# Minibinder design against a Ferrovibrio PAS domain

The target is a PAS domain-containing protein from Ferrovibrio sp.

Target sequence: MKLEKPILQQLQAYWEDKRGDRPYPGREDIDPLELRFIIGHLILVDIEPTPLRFRYRLFGTAIAQRQGFDMTGKYLDQHPWPDLAEMARQTYCEVMATSKPTLIRRHGLVSDGYVDHQSLILPLGHSQVDMIMAGVAFTPAAERHLS

Starting binder: FSIEELRKKFKEKIEEGKKKEKPSDPEKTILFMYASMLIEKLAKEGKYDEIREILKKIKDNLNKKTARQILRHMRKKLGPEDEEVDKIIEEVLQ

The two are predicted to dock like this:
């Protein structure tokens, strides 16, 4: 799976720089001002361990506008779209288990057309993954066939 | 970030927000992030008087539409975590 979006490439480079030799950076290594370039397309998820729950700390405004709802402050299990919520849960659990970046590509019907989007899902933590940082980039589906 | 670092970052963003009639979405989000992080740490130390002052600074130093948007967004994140913070945000929004 290839990371094609420049904005996500920039996010990956930021994450790599902040982690150094560690498997992932801590939440204290991440500065919202330094992420200005992507912050409207950024999701931050706090991981609560017992019971395992995912709670949105940041739900980027561009993402909220595209999806039609804002998950800020809400738990993933409160998501209005259960299929998307289950898919997200599986992805977050995979990142927790592997401690490695995961790239997801999805095609969805939005408005009058399909929207191709890539999501780069990144672990944050200290002794274990305790936060997920995701960047979401959109491409109109029509552009897929021209590349 | 420490509380002291977050106080500085929040103060800087408030001063920037005073100068703008219509701040961009990234600018509002960054302020929201710093303020929320600061309030979370202050709540753990029981410093609710300072939390009230921070929320009043948002209300009083930004245009009314921007302040309301940020305060409502902060309530979504912070209110469920701390009932006293929720009450303070509600009072500031009135």
């Amino acid at each position: 799976m290839k990371l094609e979006k420049p904005i996500l490439q920039q996010l990956q480079a930021y994450w790599e720089d902040k982690r150094g030799d560690r498997p992932y950076p801590g939440r204290e290594d991440i500065d919202p001002l330094e992420l200005r370039f992507i912050i409207g397309h950024l999701i931050l998820v706090d991981i609560e361990p017992t019971p395992l729950r995912f709670r949105y700390r940041l739900f980027g405004t561009a993402i909220a506008q595209r999806q039609g709802f804002d998950m800020t402050g809400k738990y993933l299990d409160q998501h209005p779209w259960p299929d998307l919520a289950e898919m997200a849960r599986q992805t977050y659990c995979e990142v927790m288990a592997t401690s490695k970046p995961t790239l997801i590509r999805r095609h969805g019907l939005v408005s009058d057309g399909y929207v191709d989007h890539q999501s780069l899902i990144l672990p944050l933590g200290h002794s274990q993954v305790d936060m997920i940082m995701a960047g979401v980039a959109f491409t109109p589906a029509a552009e897929r066939h021209l590349s | 970030f420490s509380i002291e670092e977050l106080r500085k970052k929040f103060k800087e963003k408030i001063e920037e927000g005073k100068k703008k009639e219509k701040p961009s979405d990234p600018e509002k989000t960054i302020l929201f992030m710093y303020a929320s992080m600061l309030i979370e740490k202050l709540a753990k130390e029981g410093k609710y008087d300072e939390i009230r002052e921070i929320l009043k600074k948002i209300k009083d130093n930004l245009n009314k539409k921007t302040a309301r948007q940020i305060l409502r967004h902060m309530r979504k994140k912070l209110g469920p975590e701390d009932e006293e913070v929720d009450k303070i945000i509600e009072e500031v929004l009135q």

All structures and binding effects described here are computed predictions, not laboratory measurements.

## Binder helices 2 and 4

The first mutant is Met33Gln, in helix 2, where the binder's methionine rests against target Pro32 and Leu58. Predicted binding is preserved, but the pose changes: Gln33 lies against target Met87 and hydrogen-bonds to the backbone of His107. The tie therefore says little about whether glutamine suits the original site. The starting design remains the parent, the best design so far, on which each mutant is built.

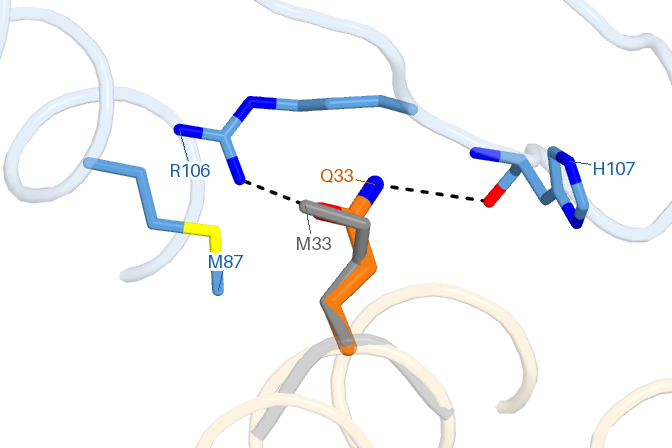
Met33Gln near target Met87, Arg106 and His107, with the parent superimposed; in the close-ups the old side chain is gray, the new one orange and target residues blue. Here and below, any dashes link polar atoms that lie close in one sampled model; a bond that most other predictions lack is treated as absent in the text.

In Pro26Asp+Lys77Ala, the proline being replaced touches target Arg36 and Ile39, while the lysine, in helix 4, sits near target Arg55 and Arg57. Predicted recognition improves over the parent, and both mutations are carried forward. Asp26 still touches Ile39, Ala77 keeps a backbone hydrogen bond to Arg55, and binder Asp25 and Lys76 now reach target Thr61 and Thr72, respectively. Removing a positive charge beside the arginines plausibly helps, though neither mutation is tested alone.

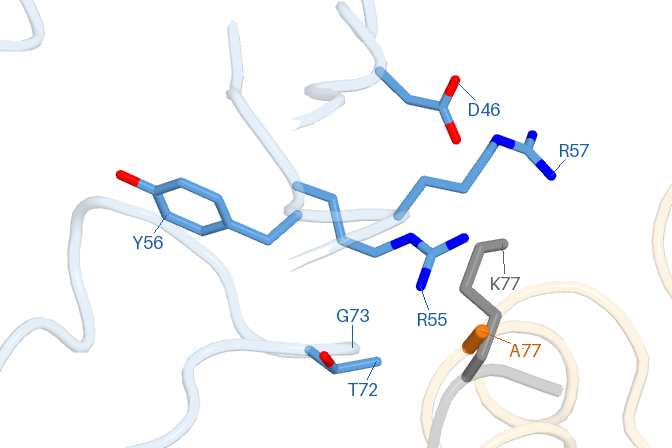
Lys77Ala with target Asp46, Arg55, Arg57 and Thr72.

Asp26Asn+His73Ile replaces the aspartate on target Ile39 and a histidine that hydrogen-bonds to target Asp70 and leans on Thr72. The mutant is predicted to bind about equally well, so the parent stays. Asn26 keeps the Ile39 contact, while Ile73 loses the hydrogen bond and only grazes Thr72. Unless the effects cancel, neither the charge at 26 nor that bond seems essential.

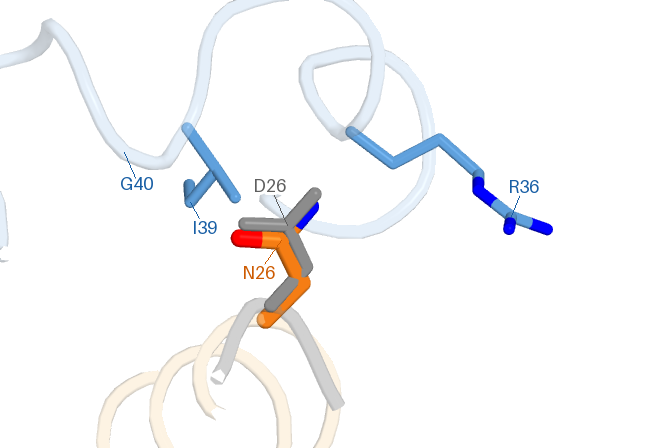
Asp26Asn with target Arg36, Ile39 and Gly40.

## Around target Pro32 and Arg57

Ile30Met+Ala77Glu changes an isoleucine nestled against target Leu33 and Arg36, and the alanine whose backbone bonds to Arg55. This mutant is predicted to be a far worse binder than the parent and is dropped. No reliable pose emerges, so there are no new contacts to interpret. Methionine may fit poorly where a compact, branched side chain sat, but the glutamate could also be responsible.

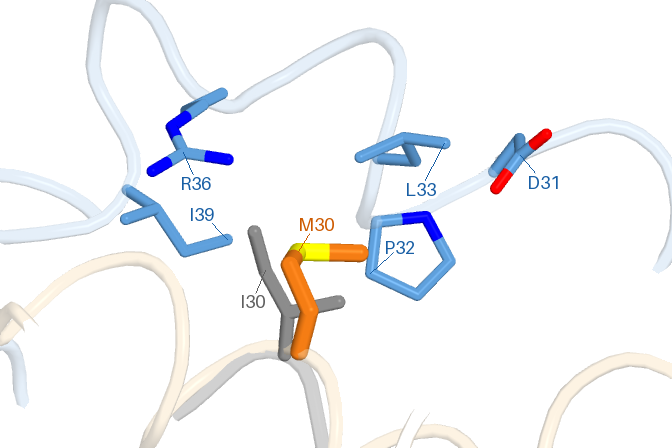
Ile30Met, overlaid on the parent's pose, with target Pro32, Leu33 and Arg36.

Tyr34His+Met37Gln alters neighbors that both cover target Pro32, with the tyrosine also hydrogen-bonding to target Asp31. Predicted binding is severely impaired, and the parent is retained. The model cannot place the mutant with confidence. Both replacements are more polar, so losing nonpolar cover over the proline ring is a reasonable explanation.

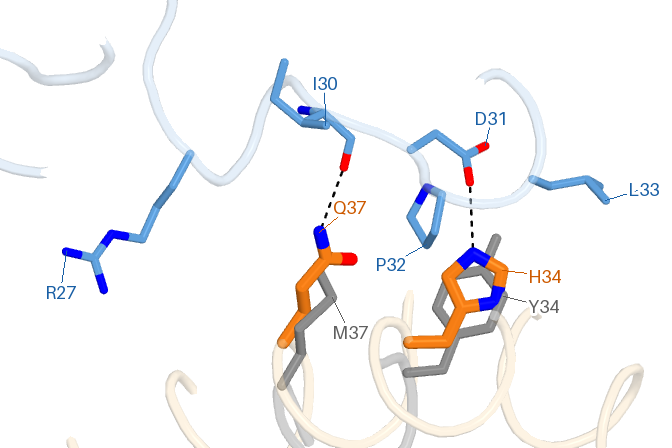
Tyr34His+Met37Gln with target Arg27, Asp31, Pro32 and Leu33.

Glu40Ser+Ala77Pro replaces the binder's salt-bridge partner for target Arg57 and the alanine beside Arg55. Computed recognition is much poorer than in the parent, and the pair is set aside. Ser40 makes no lasting contact. Pro77 touches target Arg55 and Gly73 without the backbone hydrogen bond, and binder Lys76 leaves Thr72. The missing salt bridge, a proline distorting helix 4, or both could account for the loss.

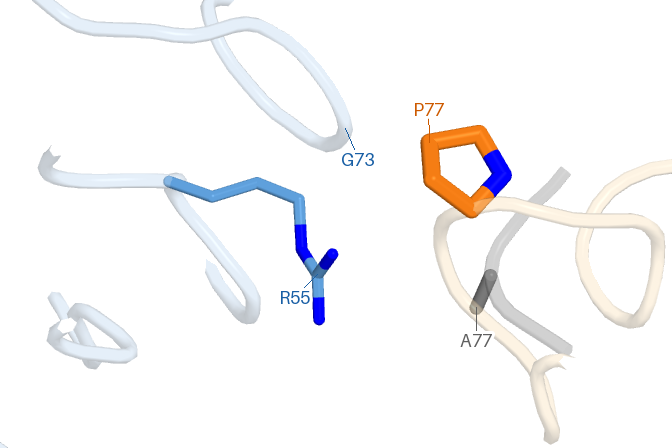
Ala77Pro with target Arg55 and Gly73, with the parent superimposed.

Ile30Phe+Lys41Gln combines the isoleucine on target Leu33 and Arg36 with a lysine that has no stable target contact. The mutant is expected to bind far worse and is not kept. It has no dependable pose. Since Lys41 contributes little directly, suspicion falls on the bulky ring at 30. Both mutants that replace Ile30 fare badly, though each carries a second mutation.

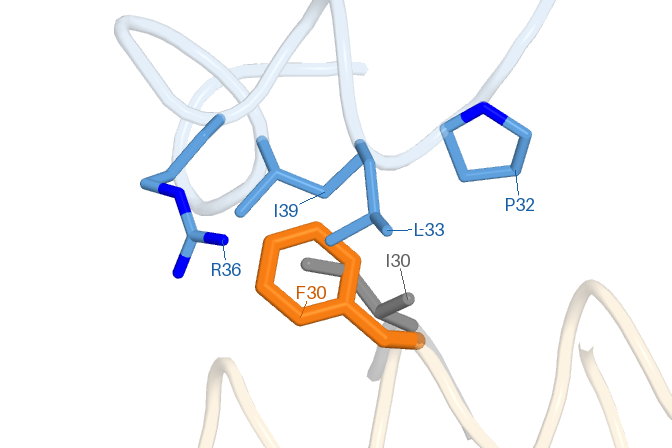
Ile30Phe with target Pro32, Leu33, Arg36 and Ile39.

Met33Phe changes only the methionine lying among target Pro32, Ile39 and Leu58. The mutant is a worse predicted binder, so methionine stays. Phe33 keeps those partners and also reaches target Leu44, so the contacts do not explain the decline. A rigid ring may simply fit this hydrophobic patch less comfortably than a flexible chain.

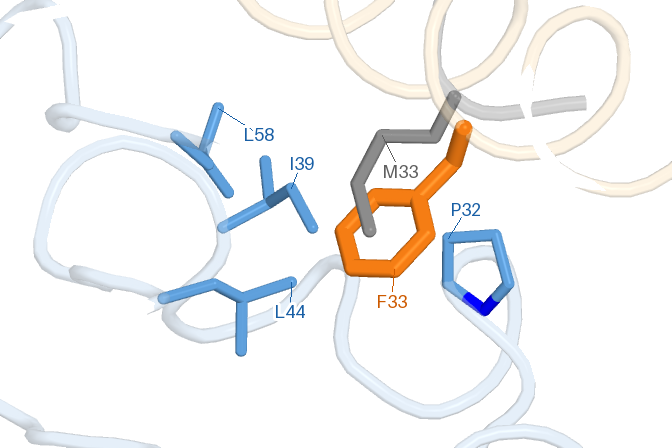
Met33Phe with target Pro32, Ile39, Leu44 and Leu58.

## The binder's N-terminus

Phe1Tyr+Ser24Lys changes the terminal phenylalanine, which rests on target Asp31, and a loop serine that brushes target Arg36. Predicted binding is greatly impaired, and neither mutation is kept. Tyr1 adds hydrogen bonds to Asp31 and, backbone to backbone, to target Glu28. Lys24 finds no steady partner, while binder Asp26 trades Ile39 for a salt bridge with Arg36. These contacts hardly explain so large a loss, although a lysine near Arg36 might be unfavorable.

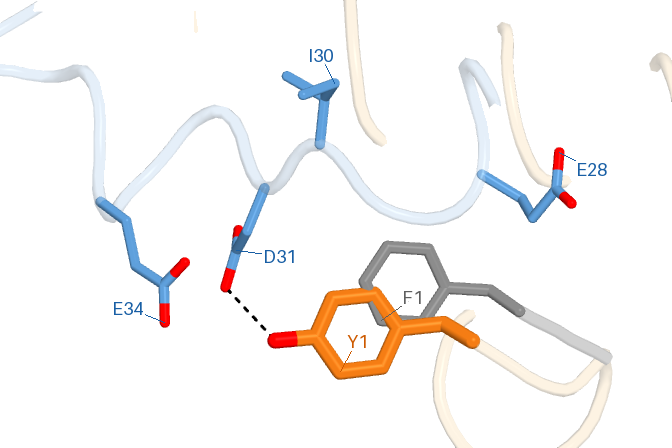
Phe1Tyr with target Glu28, Ile30, Asp31 and Glu34.

Phe1Met replaces the same ring on target Asp31, this time alone. Modelled recognition improves, and the mutant becomes the parent. Met1 keeps that contact and forms the backbone hydrogen bond with Glu28. Binder Tyr34 gains a bond to the backbone of target Leu33, while binder Lys9 loses its salt bridge to Asp31. Tyr1 also bonds to Glu28, so that bond does not guarantee a gain; a slimmer side chain may let this end settle better.

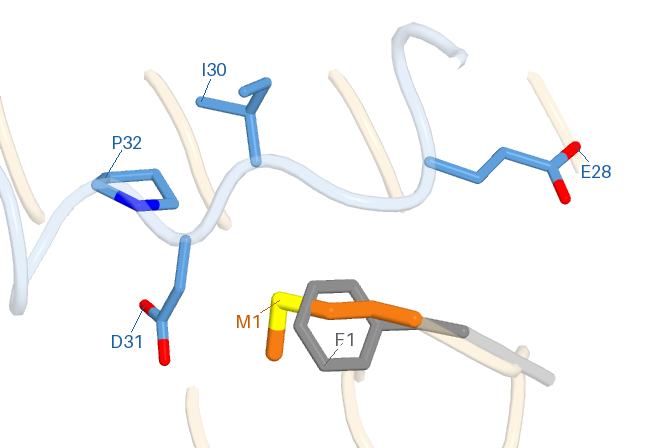
Phe1Met with target Glu28, Ile30, Asp31 and Pro32.

## The target's arginine cluster

Ser36Asp+Lys76Ala changes a helix 2 serine with no regular target partner and the lysine lying on target Thr72. The mutant is predicted to bind better, and both mutations enter the parent. Asp36 forms salt bridges with target Arg27 and Arg57, binder Met37 now touches Arg27, and Ala76 retains the Thr72 contact. Both mutations make the binder more negative, which probably suits this basic surface, but their contributions cannot be separated.

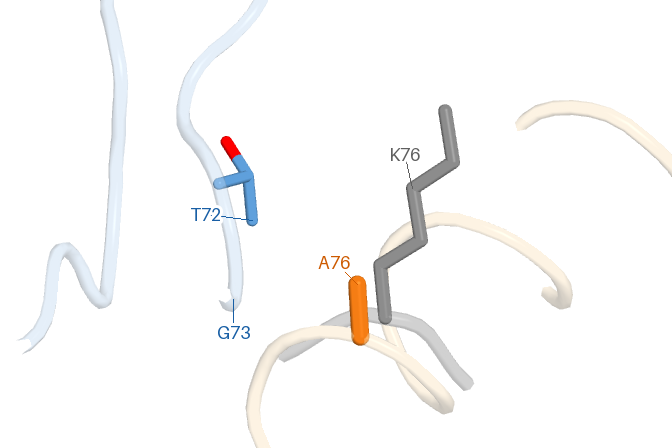
Lys76Ala with target Thr72 and Gly73.

Met33Gln+Ala77Glu revisits the methionine on target Pro32, Ile39 and Leu58, and the alanine at Arg55. The mutant is a worse binder than the parent in the model and is dropped. Gln33 hydrogen-bonds to target Arg27 and Glu77 forms a salt bridge with Arg57. However, Gln33 no longer touches Ile39, binder Phe32 leaves Leu58, and binder Ala76 leaves Thr72. The new polar contacts apparently do not repay the lost packing.

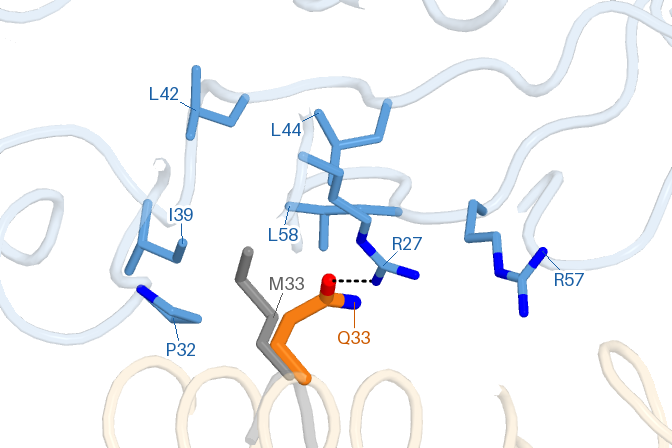
Met33Gln with target Arg27, Pro32, Ile39 and Leu58.

Phe32Ile+Ala77Arg replaces the binder's phenylalanine on target Leu58 and, again, the alanine at Arg55. Predicted binding is impaired, leaving the parent unchanged. Ile32 loses steady contact with the target. Arg77 pairs with target Asp46 but brings positive charge back beside Arg55 and Arg57, while binder Asp36 and Met37 lose hold of Arg27. Repulsion and reduced packing are both plausible causes.

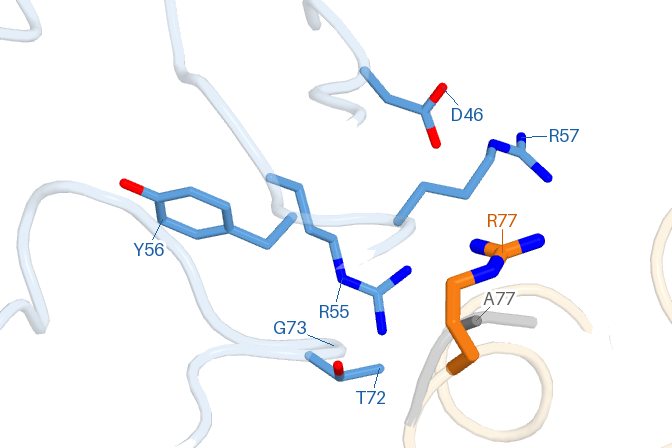
Ala77Arg with target Asp46, Arg55, Arg57 and Thr72.

## The edges of the interface

Met1Arg+Asp26Leu changes the methionine engaging target Glu28 and Asp31, and the aspartate on target Ile39. Computed recognition is poorer than in the parent, which is retained. Leu26 still touches Ile39. Arg1 forms a salt bridge with Asp31 but loses the backbone bond to Glu28, and binder Tyr34 loses its bond to target Leu33. Undoing contacts gained with Met1 may contribute, though Leu26 cannot be ruled out.

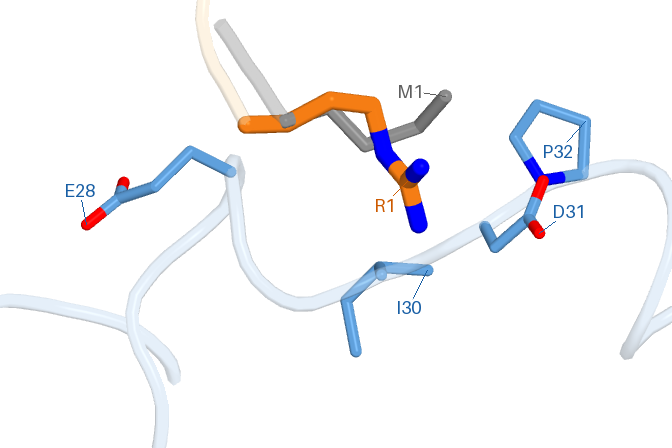
Met1Arg with target Glu28, Ile30, Asp31 and Pro32.

Glu40Asp+Lys41Glu shortens the glutamate bridging target Arg27 and Arg57 and reverses the charge of a lysine that skims target Glu28. The mutant is predicted to bind about as well, and the parent stays. Asp40 keeps the Arg57 salt bridge but not the one to Arg27, and Glu41 has no stable partner. Together with the Glu40Ser mutant, this suggests that charge at 40 matters more than length.

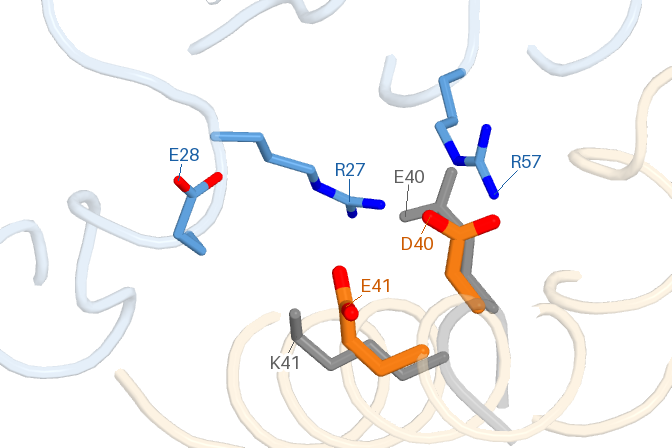
Glu40Asp+Lys41Glu with target Arg27, Glu28 and Arg57.

## The resulting complex

The best design carries Phe1Met+Pro26Asp+Ser36Asp+Lys76Ala+Lys77Ala. It is predicted to bind far better than the starting design, with a confidently modelled interface.

Final binder: MSIEELRKKFKEKIEEGKKKEKPSDDEKTILFMYADMLIEKLAKEGKYDEIREILKKIKDNLNKKTARQILRHMRAALGPEDEEVDKIIEEVLQ

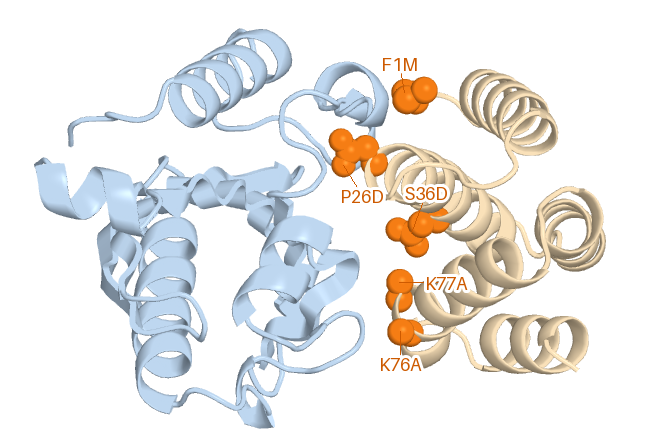
The whole final complex, with the target pale blue, the binder pale orange and side chains that differ from the start as orange spheres.

## What the target wants

The predictions favor a largely nonpolar face on binder helix 2, laid over target Pro32, Ile39 and Leu58. Branched Ile30, aromatic Phe32 and Tyr34, and flexible Met33 and Met37 carry this face. No replacement there improves predicted binding, although only position 33 is tested alone.

Beside that face, the predictions favor acidic side chains at binder positions 36 and 40, facing target Arg27 and Arg57, and alanines at 76 and 77, near target Thr72 and Arg55. Methionine is preferred at position 1, against target Glu28 and Asp31. Binder positions 26, 41 and 73 appear more tolerant.

The modelled results argue against extra bulk at binder positions 30 and 33, polar substitutions over target Pro32, positive charge beside the target's arginines, and proline at binder position 77. Even glutamate at 77 appears only in weaker predicted binders, so a new salt bridge is a poor reason to risk existing packing.